Side-chain edits in a minibinder against a fungal lipase-type protein

The surface this binder covered, on a fungal lipase-type domain-containing protein from Aspergillaceae, was a patchwork of loops and helices that mixed proline, methionine and other nonpolar side chains with charged ones. All structures and binding outcomes here were predicted by computation, and none came from an experiment.

Target sequence: MQNKLLYLSWLPPFTRSEVISDYKSECKPVQWEEKQIRSLDGTKLAICEGHIPVPYRDHKAVSNPDALQNKDQGKRNPKRKKSVVICYFQGNGGSTPMRLPILSQVLRAIAETSRSTSSSTSSPEVSQYTIAALSYRGYWTSSGRATQSGIEMDAQAFLNWVSETYASPETDLEIIIWGHSLGAAVASSAVSTYIARKHERRNSSNTSNNKPLAPISRLILEAPTSSIKDMLISLYPQKWLPYRYLWPFSWNTWDIKAKMKQMATWRDQSLSQTPNPEATASIPRSLPPIFLLSAEKDEVIPSYVPAQLEQHAKSLGLEIKRKDVLGAMHIEAPLKLDGRKALVQFILNGTSVPRT

Starting binder, 80 residues: DKDLKEFYVNLVKRFKKKTKKWFDKEIEKLEKSGGSKKSKKIIKILKKRKKENMDAFSYLLKNDLVYDEETRKFFNPFLI

In silico complex, binder last:
Amino acid sequence: MQNKLLYLSWLPPFTRSEVISDYKSECKPVQWEEKQIRSLDGTKLAICEGHIPVPYRDHKAVSNPDALQNKDQGKRNPKRKKSVVICYFQGNGGSTPMRLPILSQVLRAIAETSRSTSSSTSSPEVSQYTIAALSYRGYWTSSGRATQSGIEMDAQAFLNWVSETYASPETDLEIIIWGHSLGAAVASSAVSTYIARKHERRNSSNTSNNKPLAPISRLILEAPTSSIKDMLISLYPQKWLPYRYLWPFSWNTWDIKAKMKQMATWRDQSLSQTPNPEATASIPRSLPPIFLLSAEKDEVIPSYVPAQLEQHAKSLGLEIKRKDVLGAMHIEAPLKLDGRKALVQFILNGTSVPRT
Amino acid sequence: DKDLKEFYVNLVKRFKKKTKKWFDKEIEKLEKSGGSKKSKKIIKILKKRKKENMDAFSYLLKNDLVYDEETRKFFNPFLI
């Protein structure tokens, strides 16, 4: 009962019959494909996957002549490609295909911006940008019923699939996480769990033939909600409806502040466990920088929420930058030029962090 | 704003088409399942609601109201 009222996977009424081809004209030139995976408990999940090739510069990596006599054959060695996958976590309503026009605008902007800067210095060697958008259990063509623990399993299986699918001996993979609204909470939970799992998998070399997990380099929180209370109030604003008062009895917490604290605690454990850093080549635990993309006229999320999240992250020493998009309503930040430019800049360069 | 307005034009057009298809499908299911008094009553309600929705979407498109703040607020919950 409570999960049906909280998770709006049944709205609009046609949401489960959506197909990617209905959105094709709004997505050009991005071609989206549906993929299917199994969650950690075997639940069948759908993913929408879209790619855009970007120009990159072939750059001579080394110019040492004596090291290159036998290594002139390095000119014939295949250069490792770099691929970036943006893992998208949707908000509370509708289907994954409904988001594809927005995601396509972002991919087009990435390609356009990469082309205009490819003649400049120091660009990363990224050959492809991909957005992979997860349909949680109970949404669209995904099976099962939406629950917090179920969706948390879905997110981990999704990140495992991305790491396994896009990493190869010939390709370096970087993962960017992007969550909108409810999806920002899913994304925060996913990052917190995945980073710890990646570290544990590397330390457990003798028990599993699992492939190493790719690094998460950036976290994007778009119009985030901080708690289940905020969601219930937003979805059921009429004070006479009992649904807005269910949050004290909720099994669902979706607490971004708690996940930020978990990330900071994990980071701090690595600092306390490295008593002599010059004696080892070990790399300290690092956290992805966070970009908070908020909507100035958000009709769903109270205006104090993004400010509180930013302040909380800063108090934990997390790297965070915020862009508040003027005139934007809850879904509109990446649709407005200023918001889309700031988002793409963060994706390409991480420029939300001051350089000097 | 041009990209945002175009987004909402496409959204309203798509909602109109898909809402019509959904009503047609639900009406067809009830017509096939029998002619009970209750089913016929529900069919009349669905046909009325279909017309009201089609007229409302057409009104928004004809009068260039897809970018109006109240229109955007109506559709946003389906995408949050």
């Amino acid at each position: 009962m409570q999960n049906k009222l909280l998770y709006l996977s049944w709205l609009p009424p046609f949401t489960r019959s959506e197909v990617i081809s209905d959105y094709k004209s709004e997505c050009k030139p991005v071609q989206w494909e549906e993929k299917q995976i199994r969650s950690l408990d075997g639940t069948k999940l759908a993913i929408c996957e879209g790619h855009i090739p970007v120009p990159y510069r072939d750059h001579k990596a080394v110019s040492n002549p004596d090291a290159l006599q036998n290594k002139d054959q390095g000119k014939r060695n295949p250069k490792r490609k770099k691929s970036v996958v943006i893992c998208y976590f949707q908000g509370n309503g509708g289907s994954t295909p409904m988001r594809l026009p927005i995601l396509s605008q972002v991919l087009r902007a990435i390609a356009e911006t990469s082309r205009s800067t490819s003649s400049s210095t120091s660009s990363p060697e990224v050959s492809q940008y991909t957005i992979a958008a997860l349909s949680y259990r109970g949404y669209w063509t995904s099976s099962g019923r939406a629950t917090q623990s179920g969706i948390e399993m879905d997110a981990q299986a999704f990140l495992n699939w991305v790491s396994e699918t896009y990493a190869s001996p010939e390709t370096d993979l970087e993962i960017i996480i992007w969550g909108h609204s409810l999806g920002a909470a899913v994304a925060s939970s996913a990052v917190s769990t995945y980073i710890a799992r990646k570290h544990e998998r590397r330390n457990s070399s003798n028990t599993s033939n699992n492939k190493p997990l790719a690094p998460i380099s950036r976290l994007i929180l778009e119009a985030p909600t901080s708690s289940i209370k905020d969601m219930l109030i937003s979805l059921y604003p009429q004070k006479w409806l009992p649904y807005r008062y269910l949050w004290p009895f909720s099994w669902n917490t979706w607490d971004i502040k708690a996940k930020m604290k978990q990330m900071a605690t994990w980071r701090d454990q690595s600092l306390s466990q490295t008593p002599n850093p010059e004696a080892t080549a070990s790399i300290p635990r690092s956290l992805p920088p966070i970009f908070l993309l908020s909507a100035e006229k958000d009709e769903v999320i109270p205006s104090y929420v993004p400010a509180q999240l930013e302040q909380h992250a800063k108090s934990l020493g997390l790297e965070i930058k915020r862009k508040d998009v003027l005139g934007a309503m809850h879904i509109e930040a990446p649709l407005k030029l200023d918001g889309r430019k700031a988002l793409v800049q963060f994706i390409l360069n991480g420029t939300s962090v001051p350089r000097t | 704003d041009k990209d945002l307005k175009e987004f909402y034009v496409n959204l309203v057009k798509r909602f109109k088409k898909k809402t019509k298809k959904w009503f047609d499908k639900e009406i067809e299911k009830l017509e096939k399942s029998g002619g009970s008094k209750k089913s016929k009553k529900i069919i009349k309600i669905l046909k009325k609601r279909k017309k009201e929705n089609m007229d409302a979407f057409s009104y928004l498109l004809k009068n260039d109201l897809v970018y109006d703040e109240e229109t955007r607020k109506f559709f946003n919950p389906f995408l949050i």

The binder's first helix ran from the target's Leu335 and Arg340 to its loop around Pro12, Pro13 and Phe14. The third helix lay against the target's Glu299, Met329 and Ile331, and the tail reached its Asn92. A script made each mutant from the incumbent, meaning the best design so far.

D1P made the modelled interaction much weaker. The binder's N-terminal Asp1 had formed a salt bridge with the target's Lys336, which proline cannot do. The mutant could not be placed reliably, so blaming the lost charge is only an inference, and the starting design stayed.

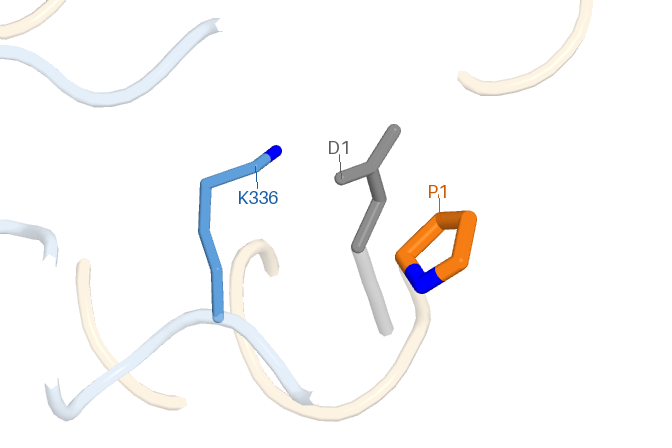
D1P overlaid on the earlier pose near target Lys336, with the old side chain gray, the new one orange and the target blue. Each close-up shows one of several predicted models, with close polar atoms joined by dashes; the text goes by what most predictions agree on, which may be fewer bonds.

With K18E, predicted affinity was far lower. Lys18, in the binder's first helix, had rested against the target's Phe14 and paired with its Glu18 and Asp22. No dependable pose emerged, but a carboxylate facing two others would probably turn attraction into repulsion.

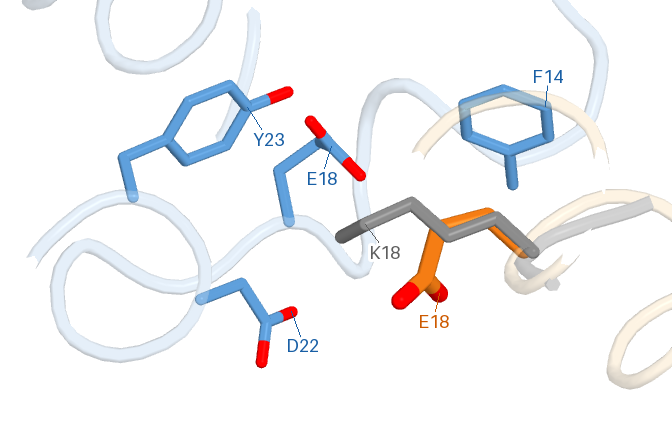
K18E overlaid on the earlier pose, with target Phe14, Glu18, Asp22 and Tyr23.

F15W with K73F left predicted binding about the same. In the first helix, Trp15 covered the target's Pro12 and Phe14 as phenylalanine had, and in the third, Phe73 kept lysine's contacts with target Glu299 and Met329. Both sites apparently had room for these rings, but neither edit was kept.

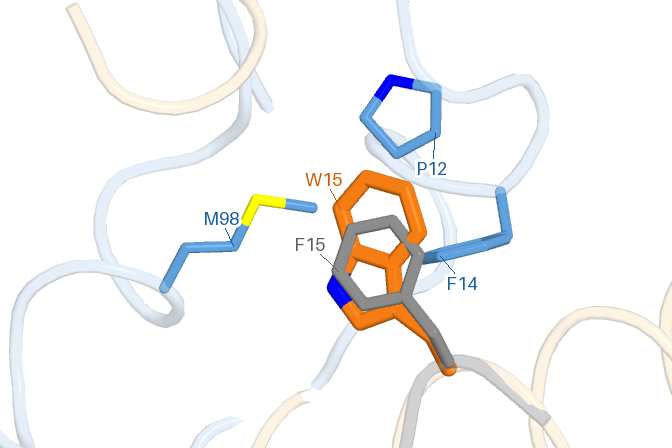
F15W beside target Pro12, Phe14 and Met98.

F7Y plus Y8F was predicted to impair binding severely. On the first helix, Phe7 had nestled among the target's Pro101, Ile102, Ile331 and Leu335, while Tyr8 hydrogen-bonded to its Glu332. The pair added a hydroxyl in greasy surroundings and removed one that had a partner. Either could explain why no convincing pose was found.

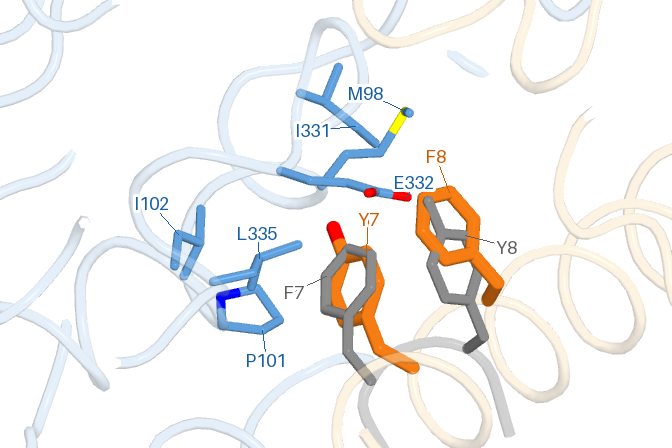
F7Y and Y8F with target Met98, Pro101, Ile102, Ile331, Glu332 and Leu335.

W22I made little difference to predicted affinity and was not adopted. The binder's Trp22 had leaned on the target's Pro13, and isoleucine reached both Pro13 and Phe14, so a smaller hydrophobe seemed sufficient. Binder Asp1 lost its salt bridge here without evident cost, which makes that bridge an incomplete explanation for D1P.

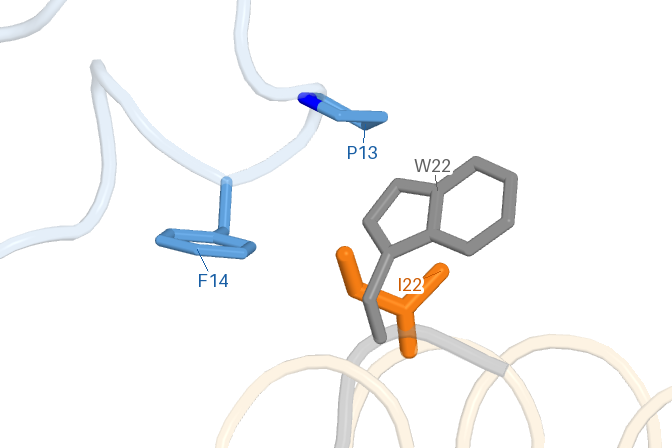
W22I next to target Pro13 and Phe14.

The modelled interaction got far weaker with Y8Q and F15H, leaving no trustworthy pose. The binder's Tyr8 had bonded to target Glu332, and its Phe15 had covered target Pro12 and Phe14. Glutamine may lack tyrosine's reach, and histidine may be too polar for that loop, but the two effects could not be separated.

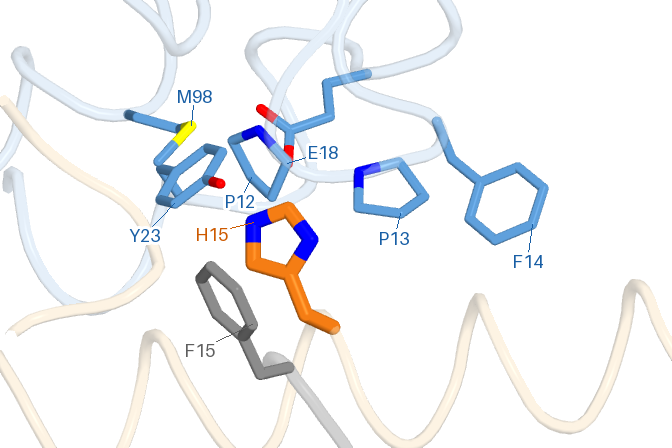
F15H among target Pro12, Pro13, Phe14, Glu18, Tyr23 and Met98.

T19W was predicted to improve binding, and this mutant became the incumbent. Thr19, on the first helix, had only grazed the target's Phe14, whereas tryptophan lay against both Pro13 and Phe14. A broad indole face suits proline and aromatic rings, so it plausibly buried more of this loop. Binder Asp1 again lost its salt bridge.

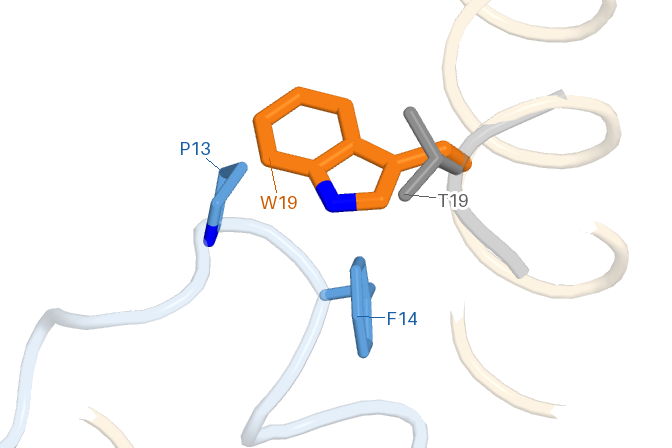
T19W beside target Pro13 and Phe14.

L4A combined with the reversion W19T left predicted affinity roughly level. The binder's Leu4 had sat against target Glu332 and Leu335, but alanine hardly reached Leu335, and Thr19 again only skimmed target Phe14. Meanwhile binder Phe15 gained contact with target Pro12 and Met98, and binder Tyr67 hydrogen-bonded to target Lys336, perhaps compensating. The incumbent kept Leu4 and Trp19.

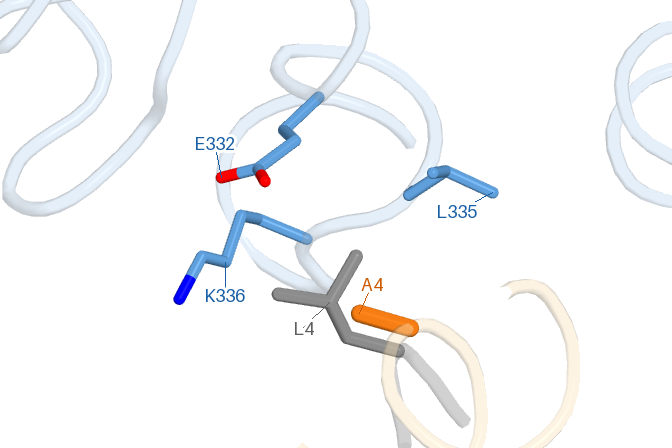
L4A with target Glu332, Leu335 and Lys336.

D68E with I80H made the modelled interaction stronger, and both edits were carried forward. Binder loop position 68 had no lasting target contact with either residue. At the C-terminus, Ile80 had touched target His330 and shared a backbone hydrogen bond with Asn92. His80 kept these, met target Val300, and added hydrogen bonds from its backbone to target Gly91, Arg99 and His180. Binder Phe15 also gained contact with target Pro12 and Met98. Histidine may have seated the tail better in this partly polar site, though it was never tested alone.

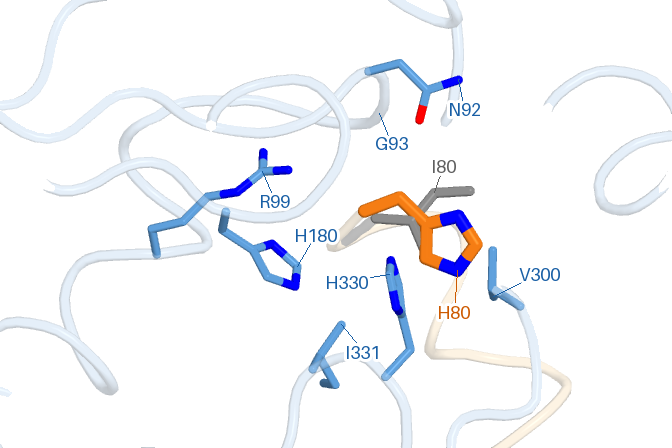
I80H among target Asn92, Gly93, Arg99, His180, Val300, His330 and Ile331.

Predicted affinity was lower for E69P with H80I. The binder's Glu69 had only brushed target Lys297 and Met329, and proline still brushed Met329. Ile80 lost all of histidine's hydrogen bonds and merely grazed target Met98. Since isoleucine had reached target Asn92 in earlier designs, proline may also have disturbed the third helix. Neither edit was kept.

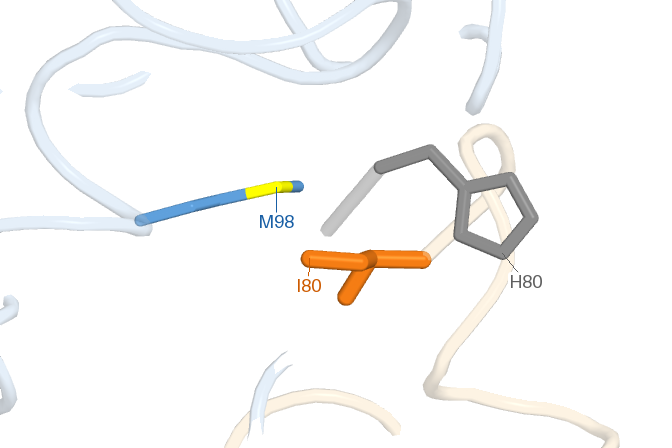
H80I near target Met98, with the old binder overlaid on the new pose.

K73Y and F78M together were predicted to impair binding. Tyr73 preserved lysine's contacts with target Glu299 and Met329. Phe78, late in the third helix, had rested on target Leu11 and Pro12, while methionine made only glancing contacts, and binder His80 lost its bond to target Gly91. The missing ring is the likelier cause, since an aromatic residue at 73 had appeared tolerable before.

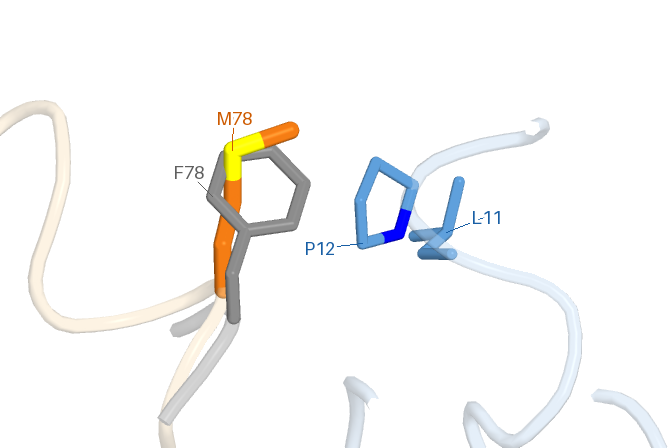
F78M beside target Leu11 and Pro12.

W19M with F78N weakened the modelled interaction. The binder's Met19 held on to target Pro13 and Phe14 but not Pro12, which Trp19 reached in the incumbent. Asn78 only skimmed the target's Leu11, Pro12 and residues 92 to 94. Both edits removed a ring from the same nonpolar loop, so either or both could have been responsible.

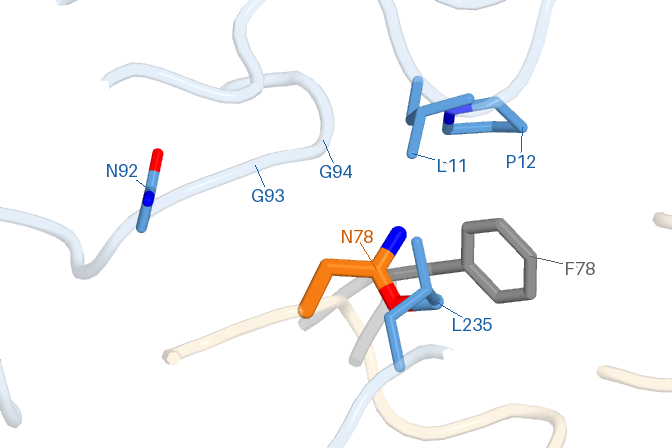
F78N with target Leu11, Pro12, Asn92, Gly93, Gly94 and Leu235.

For D1S with K73E, predicted affinity was much lower. The binder's Ser1 gave up aspartate's salt bridge to target Lys336. Glu73 still lay against target Glu299 and Met329, now placing like charges together. Repulsion would fit the apparent tolerance of lysine and phenylalanine there, but it was not isolated, and binder Arg14 and Lys18 also lost polar links to target Tyr23 and Glu18, respectively.

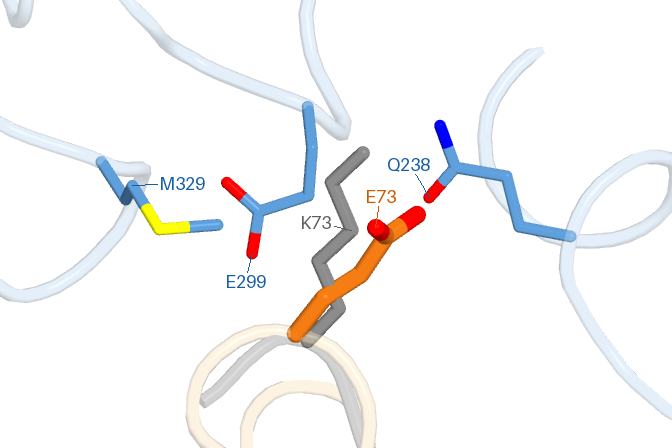
K73E near target Gln238, Glu299 and Met329.

The modelled interaction got weaker with F15I and P77L. The binder's Phe15 had spanned target Pro12, Phe14 and Met98, whereas isoleucine reached only Pro12, and neighbouring first-helix contacts shifted. Binder Pro77 had lightly touched target Gly93, and leucine found no steady partner. Lost aromatic coverage would fit the other edits at 15, though replacing proline could also have reshaped the tail.

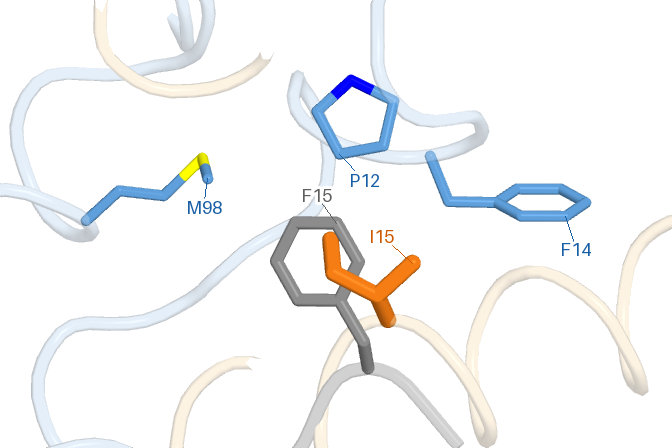
F15I beside target Pro12, Phe14 and Met98.

I42M had no appreciable effect on predicted binding and was not kept. Position 42 lay in the binder's second helix, where neither side chain engaged the target, and one hydrophobe presumably stood in for the other.

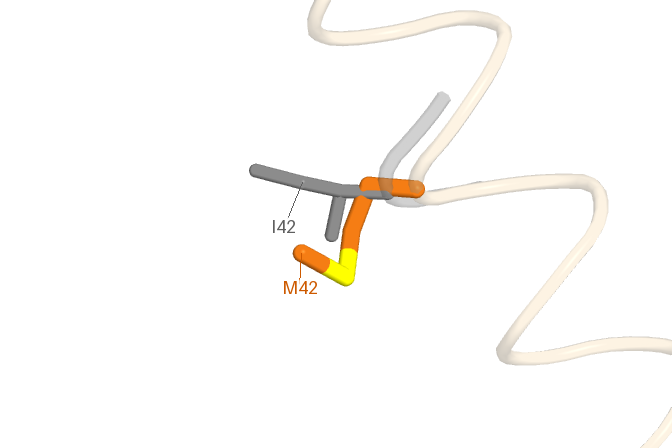
I42M, with no target residue near enough to draw.

Predicted affinity was essentially unchanged by E6L, so the incumbent stood. Although position 6 sat next to the binder's Phe7, neither glutamate nor leucine made persistent target contact, probably leaving the added hydrophobic surface nothing to cover.

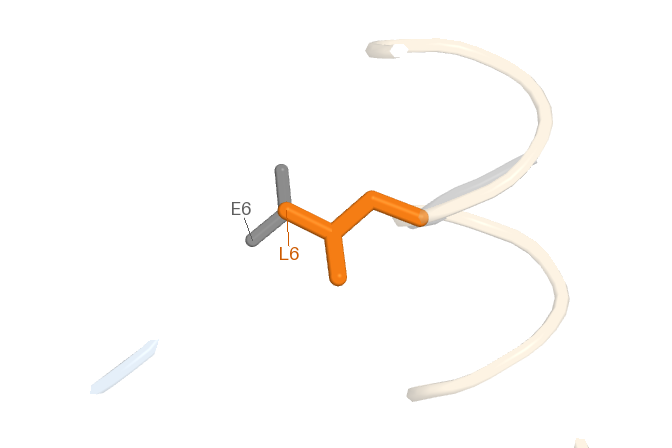
E6L, with no target residue close enough to show.

R72M was predicted to impair binding. In the third helix, Arg72 had lain against target Met329 and formed a salt bridge with Glu332, and methionine kept only the Met329 contact. Binder Lys73, Asn76 and Leu79 also lost contacts with target Met329, Ile331 and Arg99, respectively, suggesting that the charge pair helped position the whole helix.

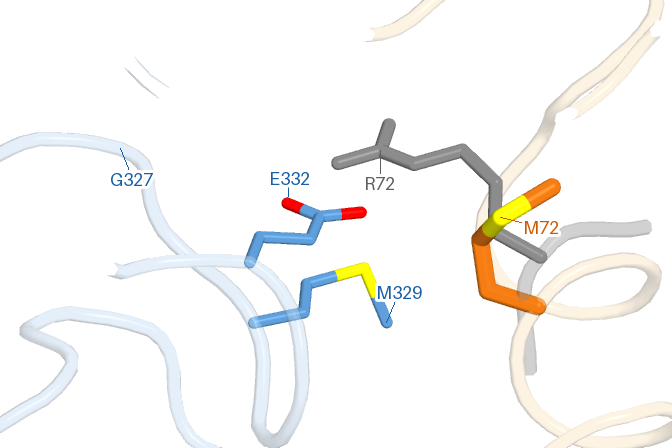
R72M with target Gly327, Met329 and Glu332.

The best design overall carried T19W, D68E and I80H, and its predicted affinity was far higher than that of the start, with a confidently modelled interface.

Final sequence: DKDLKEFYVNLVKRFKKKWKKWFDKEIEKLEKSGGSKKSKKIIKILKKRKKENMDAFSYLLKNDLVYEEETRKFFNPFLH

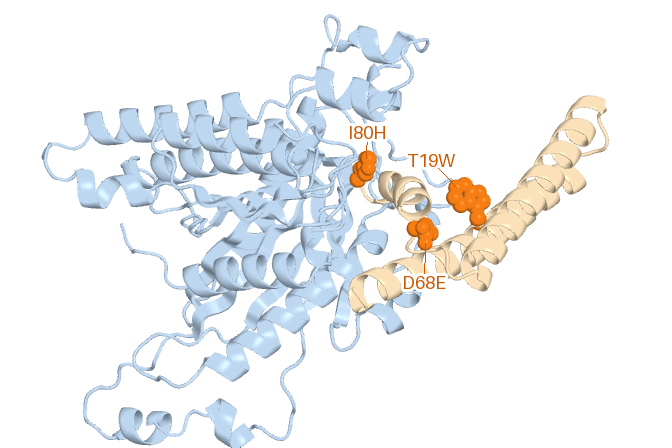
The final complex, with the target pale blue, the binder pale orange and the side chains changed by T19W, D68E and I80H as orange spheres.

The predictions favored aromatic side chains over the target's Leu11 to Phe14 loop: phenylalanine or tryptophan at binder position 15, tryptophan at 19 and phenylalanine at 78, with isoleucine sufficient at 22. They also favored matched charges, with binder Lys18 facing target Glu18 and Asp22, and binder Arg72 facing target Glu332. The preferred design retained Asp1, Phe7 in its nonpolar pocket and Tyr8 as a hydrogen-bond donor, and it ended in a His80 whose backbone was well anchored. Binder positions 6 and 42 were indifferent to the edits tried.

The predictions argued against acids at binder positions 18 and 73, proline at 1 or 69, an uncharged residue at 72, moving the hydroxyl from position 8 to 7, and smaller or more polar replacements for the rings at 15, 19 and 78. The lessons at 1, 18, 19 and 72 had support from single edits, while the other warnings and the preference for His80 rested on paired edits and were less certain.